# Mutating a minibinder against an Aeromonas veronii tail fiber assembly protein

The target was a tail fiber assembly protein from Aeromonas veronii, or possibly one domain of it.

Target sequence: MGIYFSAHEMGFFSSELYEQATMPADVKPVTQQDYLRLLDGMSQGHHLGADDQGEPMLLPPTTATTEQLAGIAKAEQSTRLREAADAIAPLLYLETTNQLSDTETMMLANWRQYTVEVSRANQQPGWPSTISWPVKPG

Starting binder sequence: SRNERILAEVRSQLSELAESIAAGDSTAEELAERAKRIEKKAEKADPDDYTARRYRGAARNFIIILKINPDLSDPTPLQAGLNDIRRALQ

Modelled complex:
């Protein structure tokens, strides 16, 4: 079964239920895995929307302007950077004094990579609406 | 006007469908047949009207949800459809 999404029609089509010729010209195929991910978000209160390319995406539960979404995203980014800095500070002291254990060396590297990924979140294609935050170390 | 009358009927039918989904008082087959009738009625409205597009889209999305997810012991698909319909009615 082929699943398609139309930004113009604001929703899905199925090739089993709808003839291809009757579908809007802007339909784009959606994998079953992506469709199930979209359903999960919708069940949790997110809204089905479309990106600039006409691909389906999840929008936050409230209707917010791009400016409002950017403010929320920047606040989340700032919170995550502060948390990373707090985690790094004692590890950095141990690094500077050559006292890191093997485990602490790995943790410091993981937090540094996390910091870089968080700091670049505003470069993600989905910014500020749909952001893929890295998993916190530890 | 004819368009306004059609959309008012579709809105009422979508609202009743949402109530049935939430109440759990209908079989998947019954819900699908109701959604198909709603989609067909919405298609009789002005095709370029934003409300008409949103209403037929919500009905169609629900039809697709039921087709793809025949085992509804997992509440996720029905909840997704319900939320989508409620958003369309806002």
């Amino acid at each position: 079964m082929g699943i398609y999404f139309s930004a113009h029609e604001m929703g899905f089509f199925s090739s089993e239920l709808y003839e291809q010729a009757t579908m809007p010209a802007d339909v784009k195929p959606v994998t079953q895995q992506d469709y199930l991910r979209l359903l999960d978000g919708m069940s949790q209160g997110h809204h089905l929307g479309a990106d600039d390319q006409g691909e389906p995406m999840l929008l936050p539960p409230t209707t917010a302007t791009t400016e409002q979404l950017a403010g929320i995203a920047k606040a989340e980014q700032s919170t995550r950077l502060r948390e990373a800095a707090d985690a790094i500070a004692p590890l950095l002291y141990l690094e500077t004094t050559n006292q890191l254990s093997d485990t602490e060396t790995m943790m410091l590297a993981n937090w540094r990579q996390y910091t870089v990924e968080v700091s670049r979140a505003n470069q993600q294609p989905g910014w500020p609406s749909t952001i893929s935050w890295p998993v916190k170390p530890g | 006007s004819r368009n306004e009358r059609i959309l008012a009927e579709v809105r009422s039918q979508l609202s009743e469908l949402a109530e049935s989904i939430a109440a759990g008082d209908s079989t998947a087959e019954e819900l699908a047949e109701r959604a198909k009738r709603i989609e067909k009625k919405a298609e009789k409205a002005d095709p370029d009207d934003y409300t008409a597009r949103r209403y037929r889209g919500a009905a169609r999305n629900f039809i697709i949800i039921l087709k793809i997810n025949p085992d509804l012991s997992d509440p996720t698909p029905l909840q997704a459809g319900l939320n989508d319909i409620r958003r369309a009615l806002q």

Every structure and binding outcome here was computed, and none was measured in an experiment.

## 1. Positions 54, 64, 67 and 83

Here's my read on p.Arg54Ile, p.Ile64Leu, p.Lys67Glu and p.Asn83Gln: a large loss in predicted affinity against the starting design. That design remained the reference, meaning the best binder so far and the basis for the next variant.

On binder helix 3, Ile64 had rested against target Phe12, Phe13, Ser14 and Tyr18, whereas leucine met Phe12 and Tyr35. Glu67 replaced a salt bridge to target Glu16 with a presumably repulsive like charge, and Ile54 almost lost touch with target Met10. On helix 4, Gln83 traded hydrogen bonds to the target backbone at Met42 and Ser43 for a bond to His47. Any of these changes could have contributed.

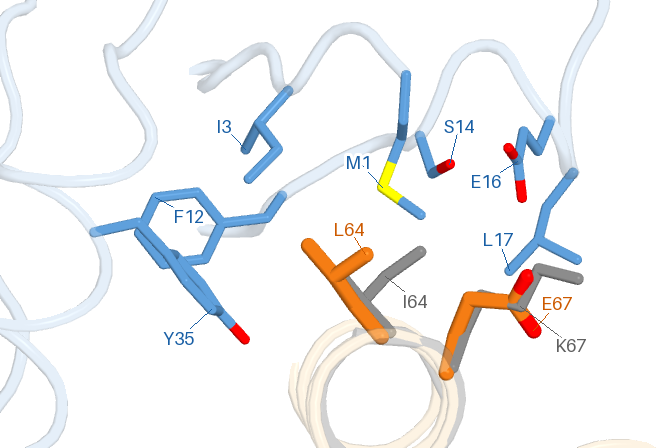
Mutations p.Ile64Leu and p.Lys67Glu, with old side chains in gray, new ones in orange, and target residues including Phe12, Glu16 and Tyr35 in blue. In every panel, a dashed line is a polar contact in that particular model; the description keeps to bonds found in a majority of the models.

## 2. Positions 60, 63, 68 and 84

Carrying p.Arg60Glu, p.Ile63Met, p.Ile68Leu and p.Asp84Lys, the binder was predicted to interact far more weakly than the reference did.

The variant could not be placed reliably on the target, so only the old contacts offered clues. Binder Arg60 had formed a salt bridge with target Glu9, which a glutamate would probably repel. Binder Ile68 had touched target Met1, Ile3 and Tyr35, binder Asp84 had leaned on target Met42, and binder Ile63 had been marginal.

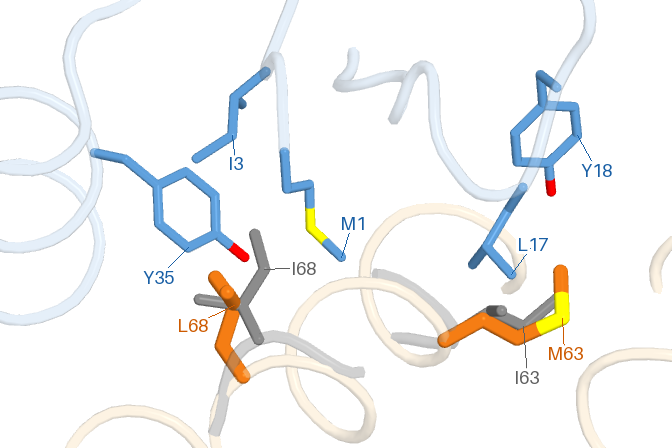
Mutations p.Ile68Leu and p.Ile63Met, overlaid on the reference pose beside target Met1, Ile3, Leu17, Tyr18 and Tyr35.

## 3. Positions 53, 60, 67 and 87

With p.Arg53Glu, p.Arg60Lys, p.Lys67Arg and p.Arg87Asp, predicted binding deteriorated sharply relative to the reference.

Binder Arg53 had lain against target His8 and Met10, and binder Arg87 against target His47. Both became shorter and acidic. The other mutations kept their positive charge but reshaped the salt-bridge partners of target Glu9 and Glu16. No trustworthy arrangement of the complex emerged to show which mattered.

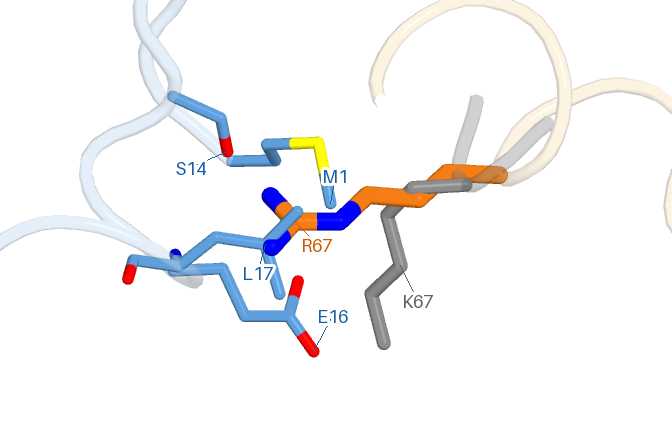
Mutation p.Lys67Arg, overlaid on the reference pose near target Met1, Ser14, Glu16 and Leu17.

## 4. Position 67

Placed in the reference, p.Lys67Tyr left predicted binding about where it was, and it was not kept.

On binder helix 3, tyrosine replaced the salt bridge to target Glu16 with a hydrogen bond while still lying against Glu16 and Leu17. Binder Pro77 also gained contact with target Leu39. A positive charge at position 67 therefore seemed dispensable when another side chain could pack and donate a hydrogen bond.

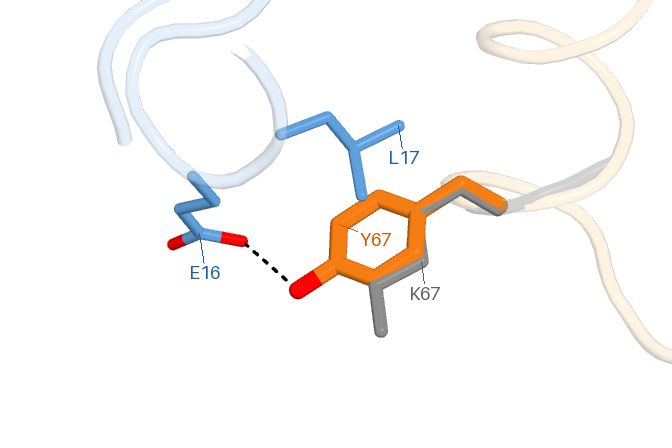
Mutation p.Lys67Tyr beside target Glu16 and Leu17, with the old binder overlaid on the new pose.

## 5. Position 39

My read on p.Glu39Phe: a loss in predicted affinity, so the reference stood.

From binder helix 2, Glu39 had both touched and hydrogen-bonded to target Tyr18. Phenylalanine kept the touch but could not make the bond, and the binder shifted. New contacts appeared, but binder Arg60 lost its salt bridge to target Glu9, and binder Asn61 lost its bond to the target's Phe12 backbone. Glu39 may have helped align the wider interface.

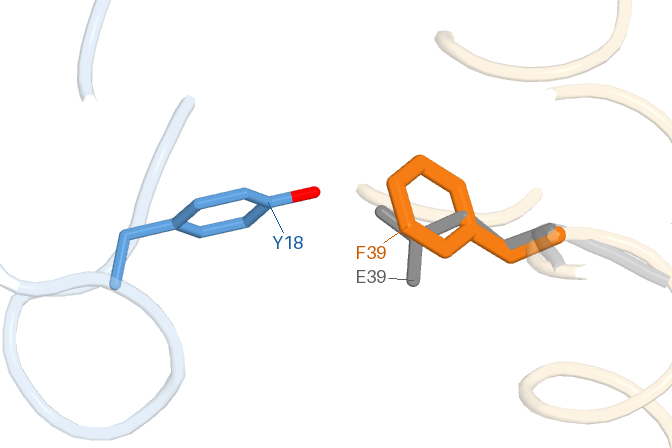
Mutation p.Glu39Phe beside target Tyr18, with the old binder overlaid on the new pose.

## 6. Positions 60, 68, 80 and 83

Carrying p.Arg60Lys, p.Ile68Asn, p.Ala80Phe and p.Asn83Thr, the binder formed a much weaker modelled interaction than the reference.

On binder helix 4, little Ala80 had nestled against target Leu39, Met42 and Ser43, where phenylalanine may not have fitted. Threonine may also have missed the hydrogen bonds that binder Asn83 made to the target backbone. These remained guesses, since the variant's position was uncertain and helix 3 had changed too.

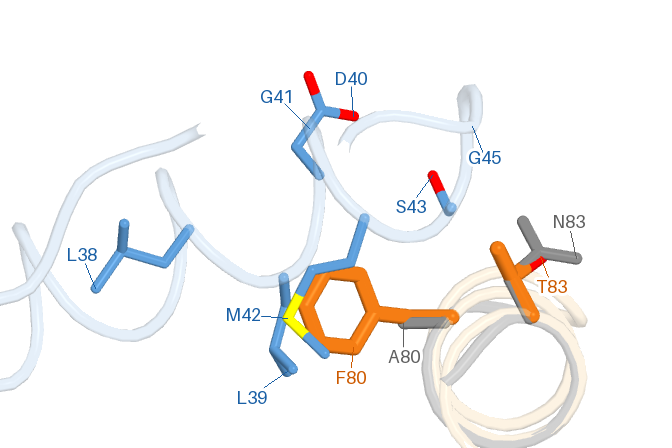
Mutations p.Ala80Phe and p.Asn83Thr, overlaid on the reference pose near target residues including Leu39, Met42 and Ser43.

## 7. Positions 53, 65, 67 and 79

For p.Arg53Pro, p.Ile65Val, p.Lys67Arg and p.Gln79Arg, computed binding fell far below that of the reference.

Proline removed the side chain that had met target His8 and Met10 and, lacking a backbone NH, may have disturbed binder helix 3. Binder Ile65 and Gln79 had touched target Leu39 and Ser43, respectively. The new complex was too uncertain to reveal what became of those contacts.

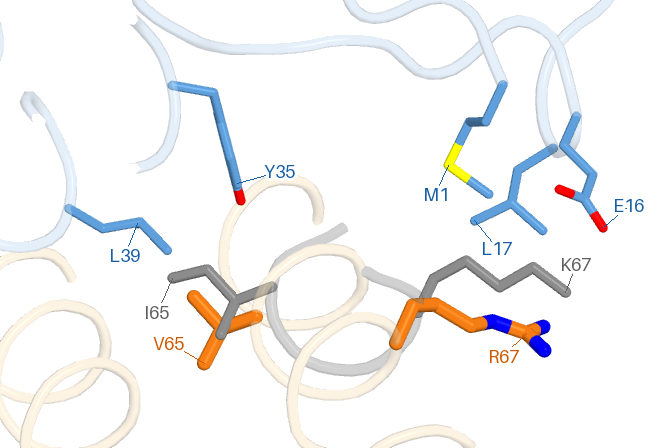
Mutations p.Lys67Arg and p.Ile65Val, overlaid on the reference pose near target Met1, Glu16, Leu17, Tyr35 and Leu39.

## 8. Position 76

Introduced into the reference, p.Thr76Lys shifted predicted binding favorably, and this variant became the new reference.

Thr76, on binder helix 4, had only grazed target Leu39, Asp40 and Ser43. The longer, positively charged lysine reached Asp40 and formed a salt bridge. The gain plausibly came from giving that acid a partner at a position with little to lose.

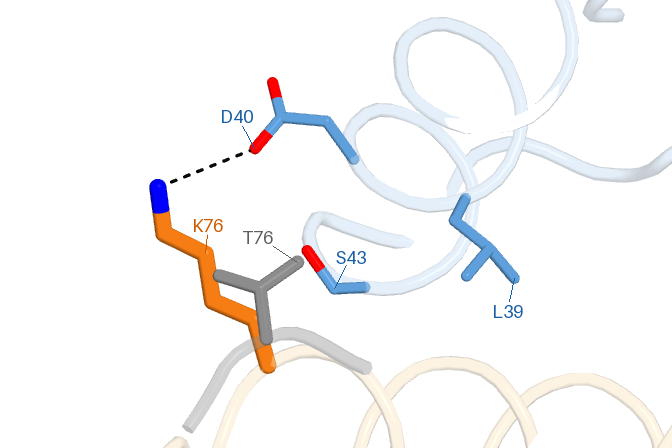
Mutation p.Thr76Lys with target Leu39, Asp40 and Ser43.

## 9. Position 84

Here's my read on p.Asp84Ala: a large drop in predicted affinity from the new reference.

Asp84, on binder helix 4, had rested on target Met42, while alanine made no lasting contact. The binder moved, gaining hydrogen bonds to target Tyr18 and Tyr35 but losing the bond from binder Asn61 to the target's Phe12 backbone, along with some packing. Aspartate may have helped set the binder's orientation, though its modest contact alone did not explain so large an effect.

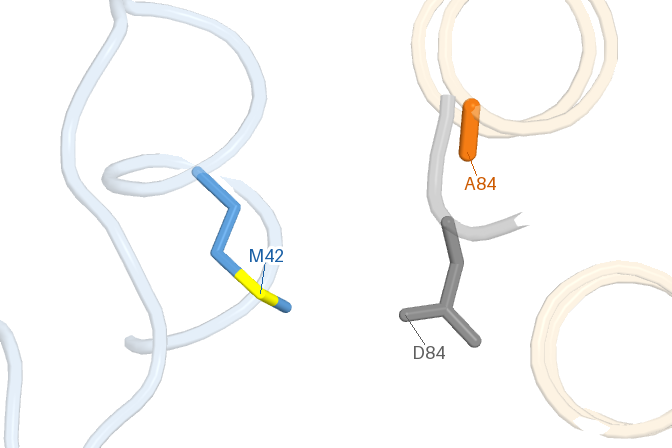
Mutation p.Asp84Ala with target Met42.

## 10. Glutamine at position 87

Carrying p.Arg87Gln, the binder was expected to hold the target more weakly than the reference did.

Like arginine, glutamine lay against target His47 from the end of binder helix 4, and it added a hydrogen bond to the target's Gly45 backbone. The contacts thus gave no clear reason for the decline. Perhaps arginine's broad, flat tip suited the histidine ring better than a small amide.

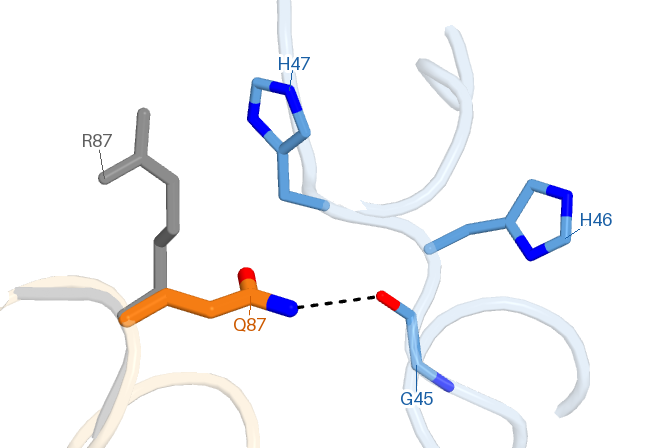
Mutation p.Arg87Gln near target Gly45, His46 and His47, with the old binder overlaid on the new pose.

## 11. Tyrosine at position 87

With p.Arg87Tyr, predicted binding improved relative to the reference, and Tyr87 was carried forward alongside Lys76.

Tyrosine also sat against target His47. Elsewhere, binder Lys76 added packing against target Asp40, while binder Ile68 lost contact with target Ile3. Together with the glutamine result, this suggested that His47 preferred a broad, flat neighbor, although the contacts did not establish ring stacking.

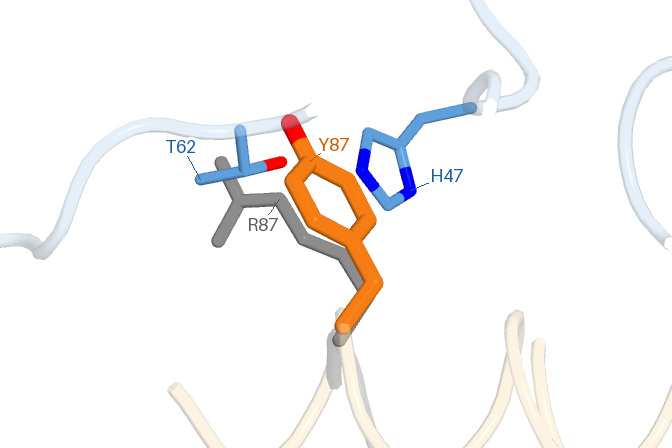
Mutation p.Arg87Tyr with target His47 and Thr62.

## 12. Position 12

Placed in the reference, p.Ser12Glu left computed binding essentially unchanged and was not retained.

Neither side chain made lasting contact with the target from this site on binder helix 1, which probably explained why the added charge mattered so little.

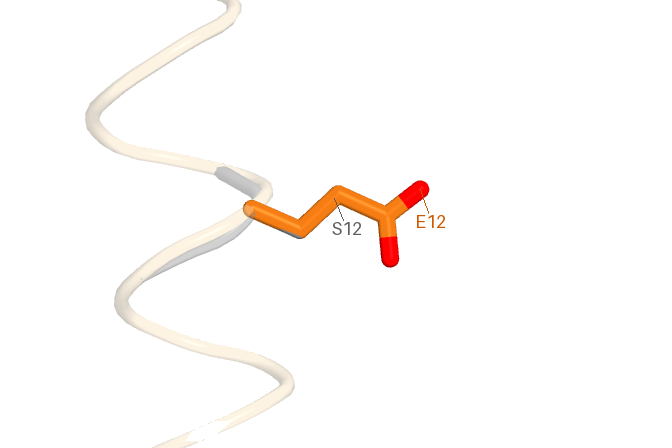
Mutation p.Ser12Glu, with the old binder overlaid on the new pose and no target residue near enough to draw.

## 13. Positions 13, 67, 68 and 69

My read on p.Gln13Leu, p.Lys67Tyr, p.Ile68Asn and p.Asn69Phe: a gain in predicted affinity. All four mutations entered the reference.

In the loop after binder helix 3, Asn69 had lacked a steady partner, but phenylalanine settled against the hydrophobic target residues Leu36 and Leu39. Binder Tyr67 again hydrogen-bonded to target Glu16, position 68 switched from target Tyr35 to Met1, and binder Leu13 stayed out of the interface. Binder Arg60 also gained a bond to the target's Phe12 backbone, and binder Ile64 picked up contact with target Tyr18.

Covering the leucines was an appealing explanation, especially as p.Lys67Tyr alone had been neutral, but no variant isolated Phe69.

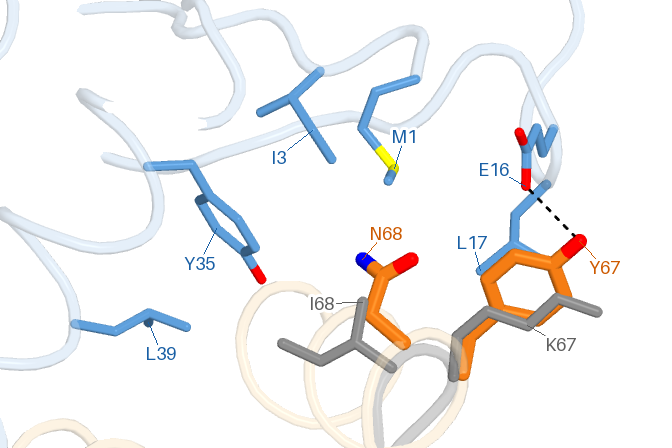
Mutations p.Lys67Tyr and p.Ile68Asn with target Met1, Ile3, Glu16, Leu17, Tyr35 and Leu39.

## 14. Positions 48, 60, 65 and 83

Carrying p.Asp48Glu, p.Arg60Asn, p.Ile65Val and p.Asn83Gln, the binder formed a far weaker predicted interaction than the updated reference.

Binder Asn60 still met target Phe13 and Tyr18 but could not form the salt bridge to Glu9. The smaller Val65 only brushed target Leu39, and Gln83 again failed to reproduce asparagine's bonds to the target backbone. Binder loop position 48 was peripheral before and after, while binder Glu39 lost target Tyr18. The damage may have been cumulative.

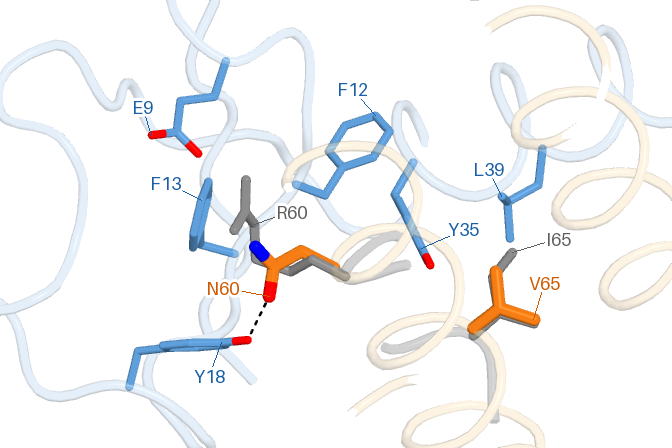
Mutations p.Arg60Asn and p.Ile65Val with target Glu9, Phe12, Phe13, Tyr18, Tyr35 and Leu39.

## 15. Positions 61, 65, 67 and 87

For p.Asn61Ile, p.Ile65Lys, p.Tyr67Arg and p.Tyr87Phe, modelled binding deteriorated greatly against the reference.

No dependable docking arrangement was found. The side chain of binder Ile61 could not have kept asparagine's hydrogen bond to the target's Phe12 backbone, and binder Lys65 would have brought a charge to hydrophobic target Leu39. Both were plausible liabilities, so the result said little about replacing either tyrosine.

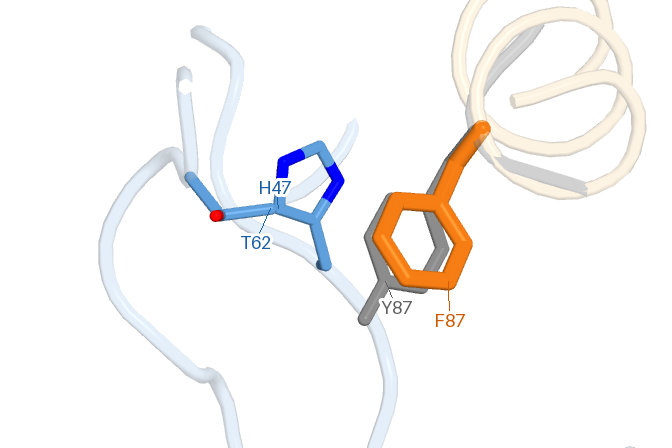
Mutation p.Tyr87Phe, overlaid on the reference pose near target His47 and Thr62.

## 16. Position 60

Introduced alone into the reference, p.Arg60Glu shifted predicted binding very unfavorably.

From binder helix 3, arginine had paired with target Glu9, bonded to the Phe12 backbone and lain against Phe13 and Tyr18. Glutamate kept only the Phe13 contact and put a negative charge near Glu9. Binder Tyr50 and Arg53 also let go of target Met10. Charge and reach probably both mattered: every variant replacing Arg60 fared far worse, although lysine and asparagine were tried only alongside other mutations.

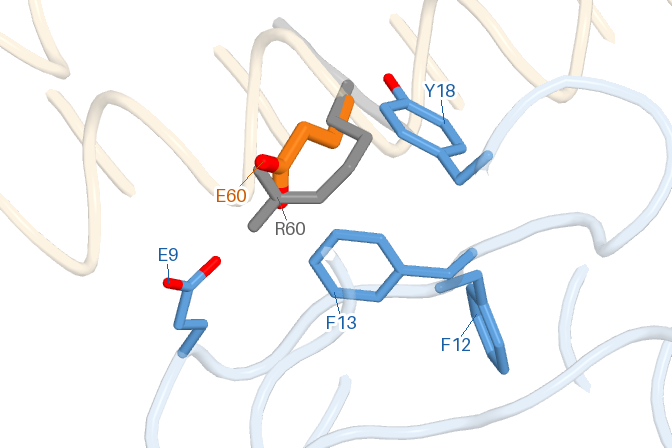
Mutation p.Arg60Glu with target Glu9, Phe12, Phe13 and Tyr18.

## 17. Positions 56, 64, 68 and 76

Here's my read on p.Arg56Lys, p.Ile64Val, p.Asn68Tyr and p.Lys76Ala: probably no real difference in predicted affinity, so the reference stayed.

Binder Lys56 preserved the salt bridge to target Glu9, but Val64 lost target Phe12 and Tyr18, and Ala76 gave up the bridge to target Asp40. Meanwhile, binder Tyr68 spread beyond target Met1 to Ile3, Ser14 and Glu16, hydrogen-bonding to Ser14, Glu16 and the Gly2 backbone. Gains and losses may have cancelled, but Tyr68 was never tested alone.

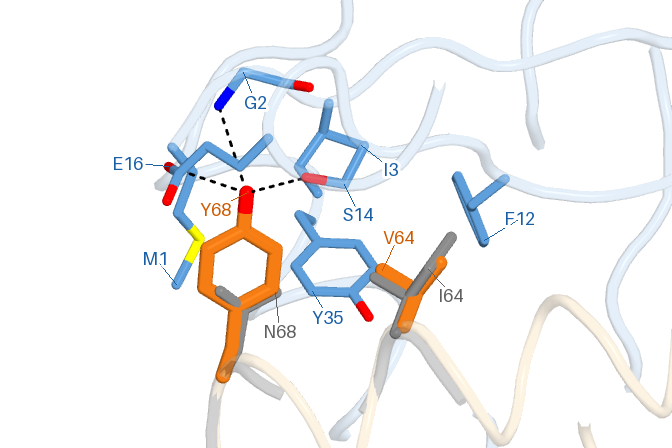
Mutations p.Ile64Val and p.Asn68Tyr with target residues including Met1, Gly2, Ile3, Phe12, Ser14 and Glu16.

## The resulting design

Variant 13 was the best overall, with predicted binding far better than that of the starting design. It carried p.Gln13Leu, p.Lys67Tyr, p.Ile68Asn, p.Asn69Phe, p.Thr76Lys and p.Arg87Tyr.

Final binder sequence: SRNERILAEVRSLLSELAESIAAGDSTAEELAERAKRIEKKAEKADPDDYTARRYRGAARNFIIILYNFPDLSDPKPLQAGLNDIRYALQ

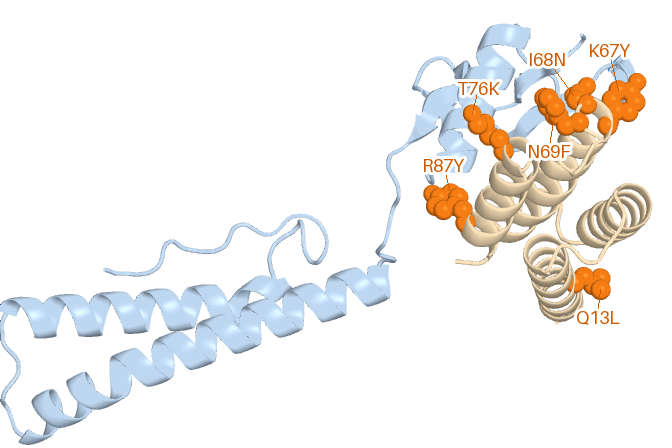
The whole final complex, with the target in pale blue, the binder in pale orange, and side chains that differ from the start as orange spheres.

## What this target wants from a binder

The predictions favored an interface carried by binder helices 3 and 4, with positive side chains facing target acids: Arg60 and a basic residue at 56 for Glu9, and Lys76 for Asp40. Opposite target Glu16, either lysine or tyrosine served at position 67.

They also favored a broad, flat side chain at 87, with tyrosine the best tried against target His47. The preferred design placed binder Ile64 against the target's aromatic Phe12, Phe13 and Tyr18, and gathered binder Ile65, Phe69 and a small Ala80 around target Leu39. Binder Asn61 and Asn83 supplied hydrogen bonds to the target backbone. Apart from Tyr87, these choices were tested only in combination. Single mutations did support keeping binder Glu39 beside target Tyr18 and binder Asp84 beside target Met42, apparently to maintain the orientation.

The clearest things to avoid in the binder, by these predictions, were an acid at 60, phenylalanine at 39, alanine at 84 and glutamine at 87. Changing several established contacts at once also usually brought a large predicted loss.